Redesigning a minibinder against a Flavobacterium NTF2 family protein, edit by edit

The target is a nuclear transport factor 2 family protein from Flavobacterium, and the binder is a 67-residue minibinder.

Target sequence: MKSSDTKESSIRAVLTNYFNGIYNGDVPLLQSVFYSQAIIGFDLSGETHFKTLNQYLEGVKNRKSPKELGEEFKMKIISLEIINNTAMAKVQVPIFEYDYYDFLSLIVVDGKWVISNKLASKVN
Starting binder sequence: SAQERYEATLEALSRYVTPERLEDFKRGIRRRVERLMRRKGLTEEEALAKALDDLAGFILDVYFPKG

Folding the sequences together gives this model.
């Protein structure tokens, strides 16, 4: 088993938990995949918005989840690049009638891969 | 009526968001309405009411400033 294959498997597991956290509105699961001081930015039709992790999770808590709305699960990984103990993922997160694309930065903290930066942009 | 609720939401949003974001909101609601009519057989009025209820938390989170 090569080290890069193990890293890729670990990162894909984190990204799967990220998708399931969003789809199900699972705040504890979402919290578990983020570094506590993660930077979370949104590009909303040309307006830039930043949230702390707690602010982001509060929004998740206070809305109906995509599952509750009967949305189809269409989230997927577009690309993943790994350099040592850092990674960048481009993912698609189609929710709430919009196509979101996220750039996610990941890093190892205390032996675990976590998302340290989320930049989301709504495409259409 | 659902249409009256929708128009009130549009009026409220117009005070806080750019025209581009307002059009973006309209597109999202339209897509939800069409999906609900197609998948659940709802009338347009029923689908609009449900879309507004379904997305209320998301709308508040994304489009209105938090204190």
């Amino acid at each position: 088993m090569k080290s890069s294959d193990t890293k890729e498997s670990s990162i894909r597991a984190v990204l799967t938990n990220y998708f399931n956290g969003i789809y199900n509105g699972d705040v504890p699961l979402l919290q578990s995949v983020f570094y506590s001081q993660a930077i979370i930015g949104f590009d909303l039709s040309g307006e830039t918005h930043f949230k702390t992790l707690n602010q982001y999770l509060e929004g998740v808590k206070n809305r109906k989840s995509p599952k509750e709305l009967g949305e189809e699960f269409k989230m997927k990984i577009i690309s993943l690049e790994i350099i040592n103990n850092t990674a960048m993922a481009k993912v698609q997160v189609p929710i709430f009638e919009y196509d979101y694309y996220d750039f996610l930065s990941l890093i190892v903290v205390d032996g675990k891969w976590v998302i340290s930066n989320k930049l989301a942009s709504k495409v259409n | 009526s659902a249409q009256e609720r929708y128009e009130a939401t549009l009026e409220a949003l117009s005070r806080y968001v750019t025209p581009e974001r307002l059009e973006d909101f309209k597109r999202g609601i339209r897509r939800r309405v069409e999906r609900l009519m197609r998948r659940k057989g709802l009338t347009e009025e029923e689908a609009l009411a449900k879309a507004l209820d379904d997305l209320a938390g998301f709308i508040l989170d994304v489009y209105f400033p938090k204190g």

Both the structures and the verdicts below come from computation, not from binding measurements, so every outcome is a prediction.

Trial 1 makes the edit R21D on helix 2 of the binder, and the modelled interface improves. In the starting design, binder Arg21 lies against target Leu44 and Glu47 and forms a salt bridge with Glu47. Asp21 gives that up and hydrogen-bonds to target Ser45 instead. Nearby, binder Tyr63 gains contact with Leu44, while binder Asp24 loses its packing on target Lys122. Losing a salt bridge would not normally look like progress; one possible reason is that a negative charge suits this edge, which has Lys122 close by. R21D is carried forward.

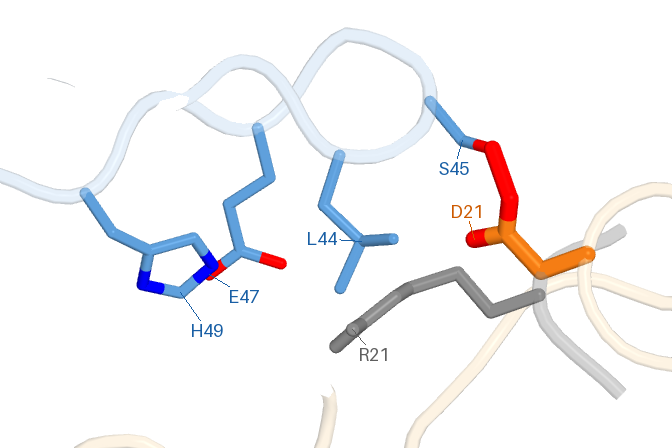
Close-up of R21D, with the old side chain in gray, the new one in orange and target residues Leu44, Ser45, Glu47 and His49 in blue. Throughout, dashed lines are the polar contacts of just the one model drawn; the text goes by what most predictions agree on, which may be fewer bonds.

Trial 2 tests F58P on helix 3, and it is a far poorer predicted binder than the parent sequence. Binder Phe58 packs against target Phe96, Tyr98 and Tyr100, an aromatic cluster. With Pro58 the model no longer settles on a placement it can trust, so no replacement contacts can be read. The likely reason is twofold: proline lacks the large aromatic ring, and it fits poorly inside a helix. The parent sequence stays as it was, with Phe58.

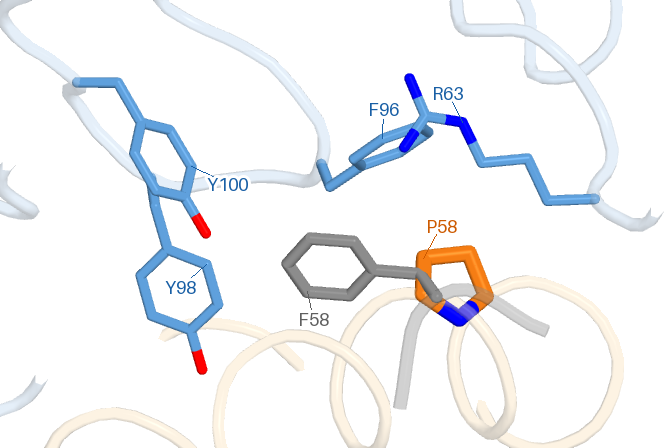
Close-up of F58P, with target residues Arg63, Phe96, Tyr98 and Tyr100.

Trial 3 returns to position 21 with D21T, and predicted affinity is lower. Asp21 hydrogen-bonds to target Ser45; Thr21 hydrogen-bonds to the backbone of Leu44 and to Glu47, and packs on Leu44. Binder Thr18 also picks up contact with Glu47, but the backbone hydrogen bond from binder Phe25 to target Tyr98 disappears. The new contacts are about as numerous as the old, so counting them doesn't explain the result. The loss of negative charge may matter more. Asp21 stays.

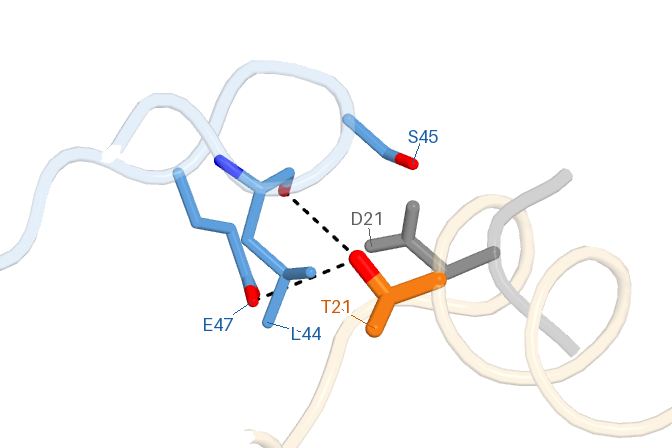
Close-up of D21T, with target residues Leu44, Ser45 and Glu47.

Trial 4 is D54A on helix 3, and it is predicted to destabilize the complex badly. Binder Asp54 forms a salt bridge with target Lys64 and also packs on Leu69. Alanine has no charge to offer the lysine and little bulk, and the model finds no dependable pose for it. Loss of the charge pairing is the simplest explanation. Asp54 is kept.

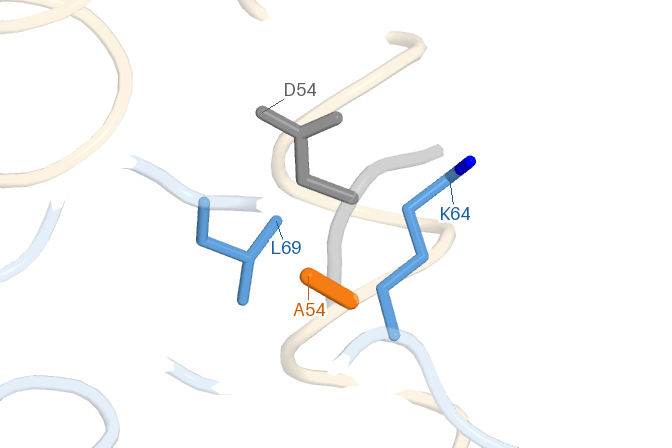
Close-up of D54A, with target residues Lys64 and Leu69.

Trial 5 changes four helix 2 residues at once, F25W/G28R/R31H/R32Y, and the result is a poorer predicted binder. In the parent sequence, Phe25 hydrogen-bonds through its backbone to target Tyr98, Gly28 sits lightly beside Glu97 and Tyr98, and the Arg31 side chain hydrogen-bonds to the backbone of Glu97. Arg32 does most: it forms a salt bridge with Glu97, hydrogen-bonds to the backbone of Leu69 and packs on both. None of the four new residues is placed with confidence. Removing two arginines beside an acidic residue may well contribute, but the trial can't say which edit does the harm. All four are dropped.

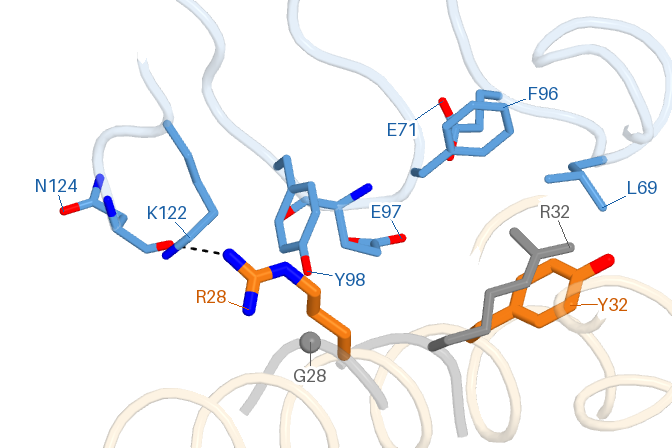
Close-up of G28R and R32Y, with target residues Leu69, Glu71, Phe96, Glu97, Tyr98, Lys122 and Asn124.

Trial 6 makes a small change, D24E on helix 2, and the modelled interface deteriorates. Glu24 keeps both the backbone hydrogen bond to target Tyr98 and the salt bridge with Lys122, and it still touches Asn124. What goes is the side chain's packing on Tyr98. The longer side chain may simply fit less well here, though the contact changes are too small to be sure. Asp24 remains.

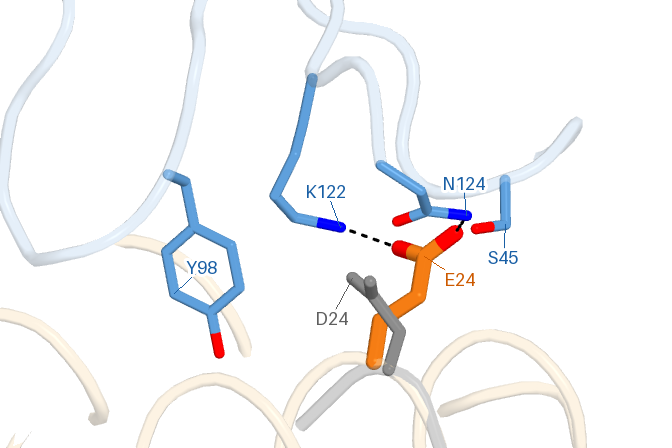
Close-up of D24E, with target residues Ser45, Tyr98, Lys122 and Asn124.

Trial 7 makes the same swap of acids three residues earlier, D21E, and here predicted affinity is higher. Glu21 keeps the hydrogen bond to target Ser45, adds packing on Leu44 and forms a salt bridge with Lys122 that Asp21 doesn't make. Binder Val62 also comes into contact with Leu44. The extra length probably lets the carboxylate reach the lysine while its carbon chain covers the leucine. Glu21 joins the parent sequence.

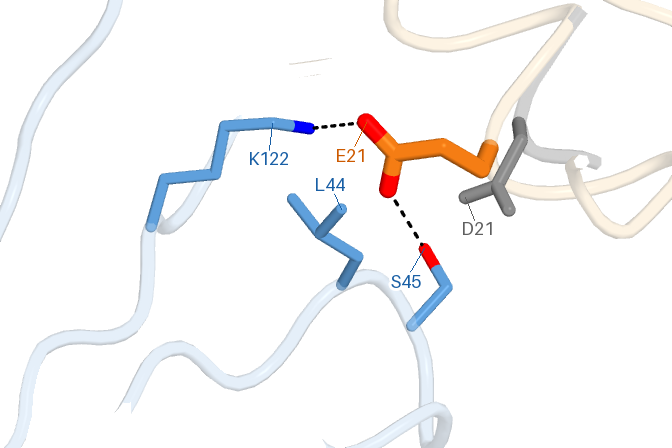
Close-up of D21E, with target residues Leu44, Ser45 and Lys122.

Trial 8 is G57Q on helix 3, and the complex is predicted to be much less stable. Binder Gly57 makes only slight contact with target Asn62 and Arg63, so little bonding is at stake. Gln57 has no reliable pose. A plausible reading is that the surface is close enough here for a larger side chain to get in the way. Gly57 stays.

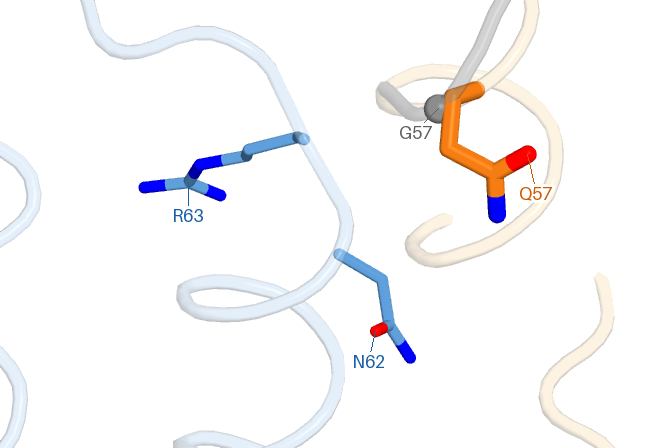
Close-up of G57Q, with target residues Asn62 and Arg63.

Trial 9 combines E21R/F58V/L60E/K66Y, and it is a far poorer predicted binder. Glu21 had its salt bridge with target Lys122, and Phe58 its packing on Phe96 and Tyr98. Leu60 has no steady contact with the target, and Lys66 only grazes Glu58 and Asn62. No new side chain is confidently placed. Arg21 would bring a positive charge towards Lys122, and Val58 would lack an aromatic ring; either could hurt, but the edits can't be separated. The parent sequence is unchanged.

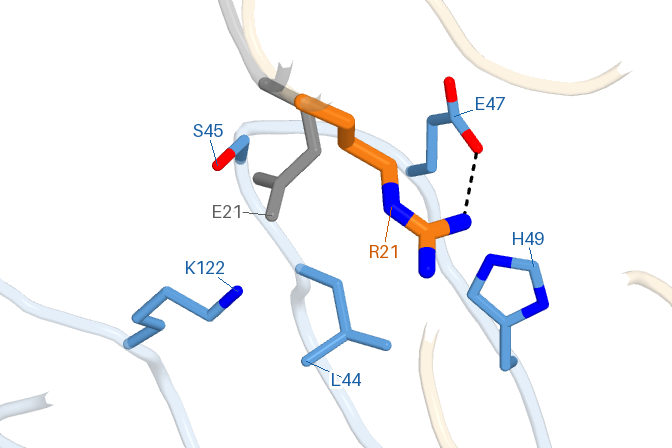
Close-up of E21R, with target residues Leu44, Ser45, Glu47, His49 and Lys122.

Trial 10 brings together T18S/L55F/K66V/G67N, and predicted affinity is far lower. Yet Phe55 appears to gain: Leu55 touches only target Phe96, whereas Phe55 reaches Leu69, Phe96 and Glu97. Ser18 has a lighter hold on Glu47 than Thr18 had, and the two tail residues, Val66 and Asn67, make no steady contact. Nothing in these contacts accounts for so large a drop. All four edits are set aside.

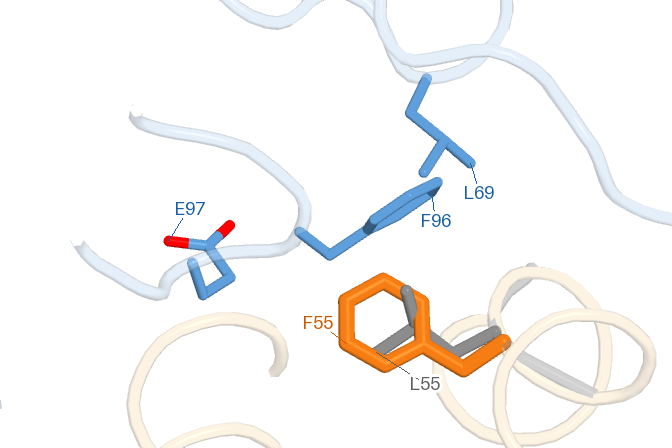
Close-up of L55F, with target residues Leu69, Phe96 and Glu97.

Trial 11 uses T18S and L55F again, now with two different partners, as T18S/D24Q/L55F/F58W, and the modelled interface improves. Gln24 loses the salt bridge with target Lys122 but hydrogen-bonds to that residue's side chain and backbone, and packs on it and on Tyr98. Trp58 spreads over Arg63, Phe96, Tyr98 and Lys122, and Phe55 makes the same broader contact as before. Ser18 barely meets Ser45, and binder Asp61 loses a salt bridge with Arg63. Greater aromatic surface is a reasonable explanation, but credit belongs to the set. It does show that T18S and L55F are tolerated in this company. All four edits are carried forward.

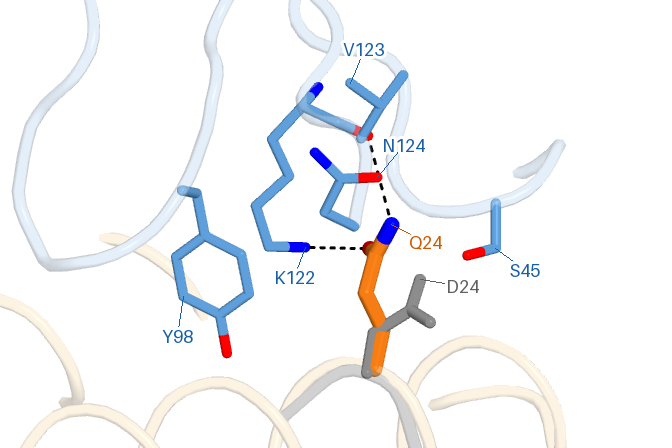
Close-up of D24Q, with target residues Ser45, Tyr98, Lys122, Val123 and Asn124.

Trial 12 applies Y16F/F25L/R31S/D54N, and the complex is predicted to be strongly destabilized. Tyr16 only brushes target Glu47, and Phe25 contributes a backbone hydrogen bond to Tyr98. Arg31 packs on Glu97 and hydrogen-bonds to the backbone of Glu97 and Asn124, while Asp54 holds Lys64 by a salt bridge and packs on Leu69. None of the replacements has a trustworthy pose. Asn54 is close to Asp in size but uncharged, so losing the pairing with Lys64 is one likely cost among several. The parent sequence stands.

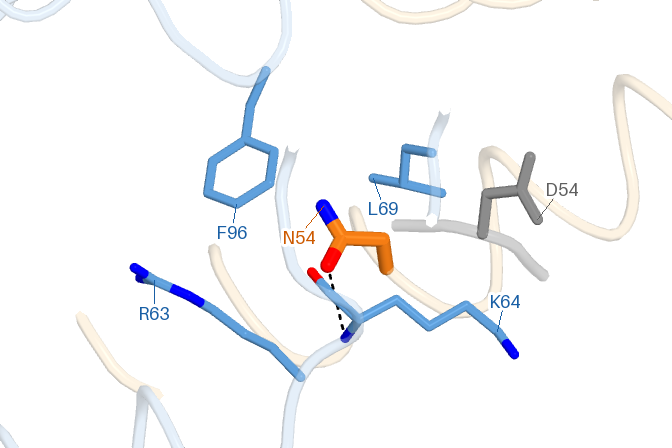
Close-up of D54N, with target residues Arg63, Lys64, Leu69 and Phe96.

Trial 13 reverses an earlier step with E21D, and the result is a far poorer predicted binder. Asp21 still hydrogen-bonds to the backbone of target Ser45, but the salt bridge with Lys122 and the packing on Leu44 are gone. Binder Glu20 and Val62 also lose their contacts with Ser45 and Leu44. The shorter acid probably can't serve both neighbours. Glu21 stays.

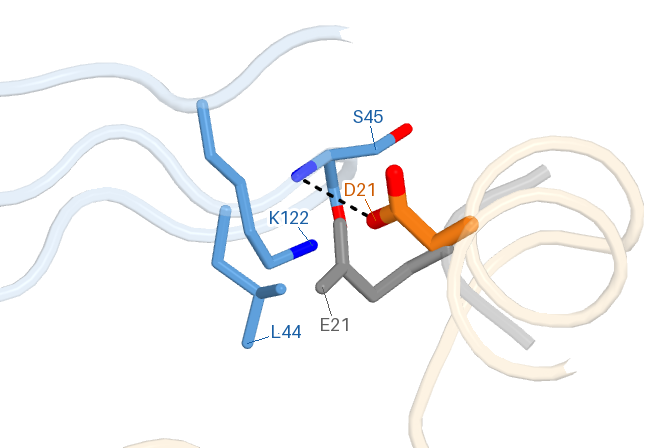
Close-up of E21D, with target residues Leu44, Ser45 and Lys122.

Trial 14 is R35I on helix 2, and predicted affinity falls sharply. Arg35 has one listed role, a salt bridge with target Glu97. Isoleucine can't form it, and the model has no confident position for Ile35. An uncharged side chain probably leaves the glutamate less well satisfied. Arg35 is retained.

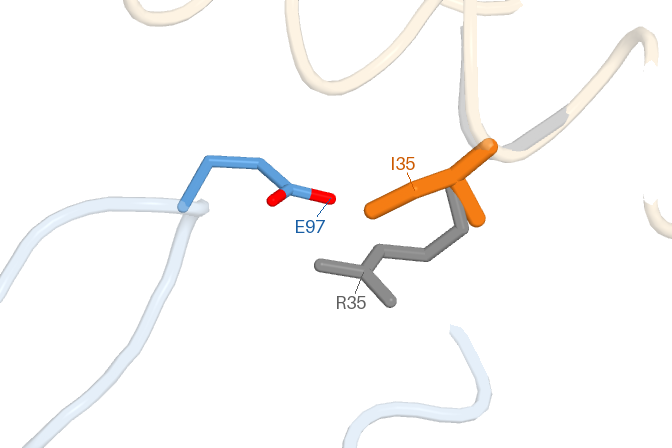
Close-up of R35I, with the variant laid onto the earlier design's pose and target residue Glu97 shown.

Trial 15 is V62E on helix 3, and it is a poorer predicted binder, even though its contacts look richer. Val62 packs only on target Leu44. Glu62 turns to Phe42, Tyr100 and Lys122, with a hydrogen bond to Tyr100 and a salt bridge with Lys122. In exchange, Leu44 loses a nonpolar partner and binder Gln24 loses its hydrogen bond to the Lys122 side chain. Competition for that lysine may be part of the answer, but the contacts don't settle it. Val62 is kept.

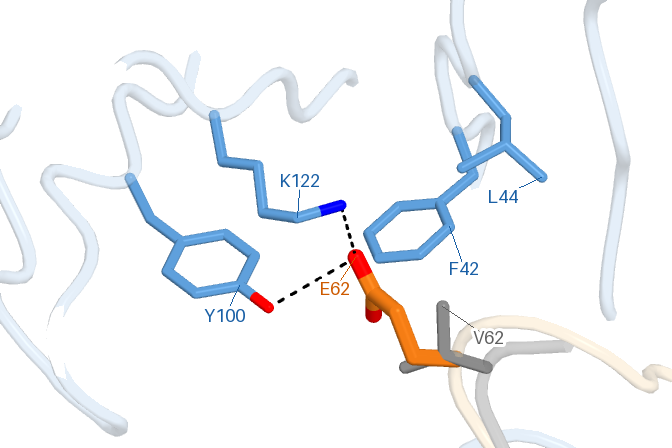
Close-up of V62E, with target residues Phe42, Leu44, Tyr100 and Lys122.

Trial 16 combines Y16F/F25L/R32K/Y63W, and the modelled interface deteriorates severely. Arg32 forms a salt bridge with target Glu97 and hydrogen-bonds to the backbone of Leu69; Tyr63 packs on Leu44 and hydrogen-bonds to Lys122. The new side chains have no dependable placement. Lysine keeps the positive charge but has fewer hydrogen-bonding groups than arginine, which may matter at position 32, though no single edit can be blamed. The parent sequence is again unchanged.

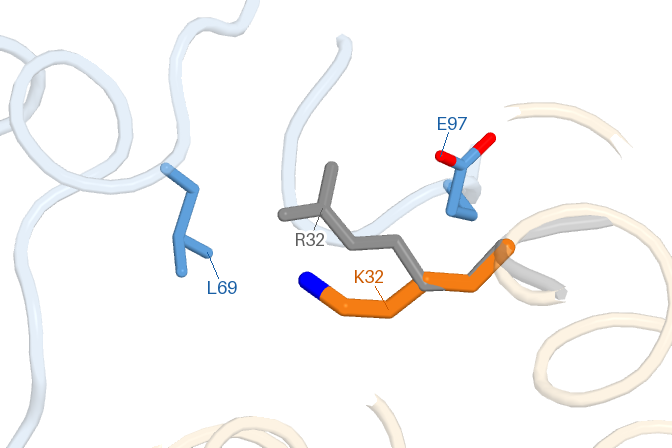
Close-up of R32K, with the variant laid onto the earlier design's pose and target residues Leu69 and Glu97 shown.

The best design overall is therefore the one from trial 11. It differs from the start by T18S/R21E/D24Q/L55F/F58W and is a far better predicted binder than the starting sequence.

Final binder sequence: SAQERYEATLEALSRYVSPEELEQFKRGIRRRVERLMRRKGLTEEEALAKALDDFAGWILDVYFPKG

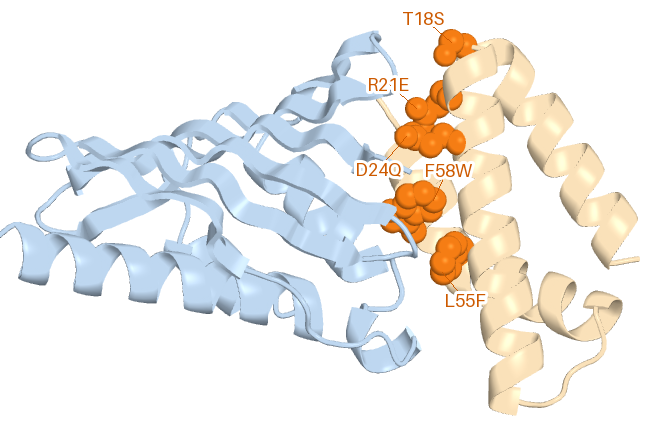
The whole final complex, with the target in pale blue, the binder in pale orange and the side chains that differ from the start as orange spheres.

What do the predictions favor against this target? At position 21, a glutamate: it meets Leu44, Ser45 and Lys122, and Asp and Thr both rank below it. Around target Glu97, arginines at 31, 32 and 35. Only the position 35 result comes from a single edit; the evidence at 31 and 32 comes from mixed sets. Opposite Lys64, an aspartate at 54, since alanine alone is very costly and asparagine fails in company.

Over target Phe96 and Tyr98, the predictions favor broad aromatic side chains at 55 and 58. Proline at 58 is clearly poor, while the benefit of Phe55 and Trp58 is seen only in combination. At 24, Gln works within the winning set and Glu does worse than Asp. Small or nonpolar residues suit the quieter spots: Gly57 and Val62 each beat the one alternative tried. The things to avoid are bulk at 57, lost charge at 35 or 54, and judging an edit by its number of contacts, since V62E gains several and still ranks lower.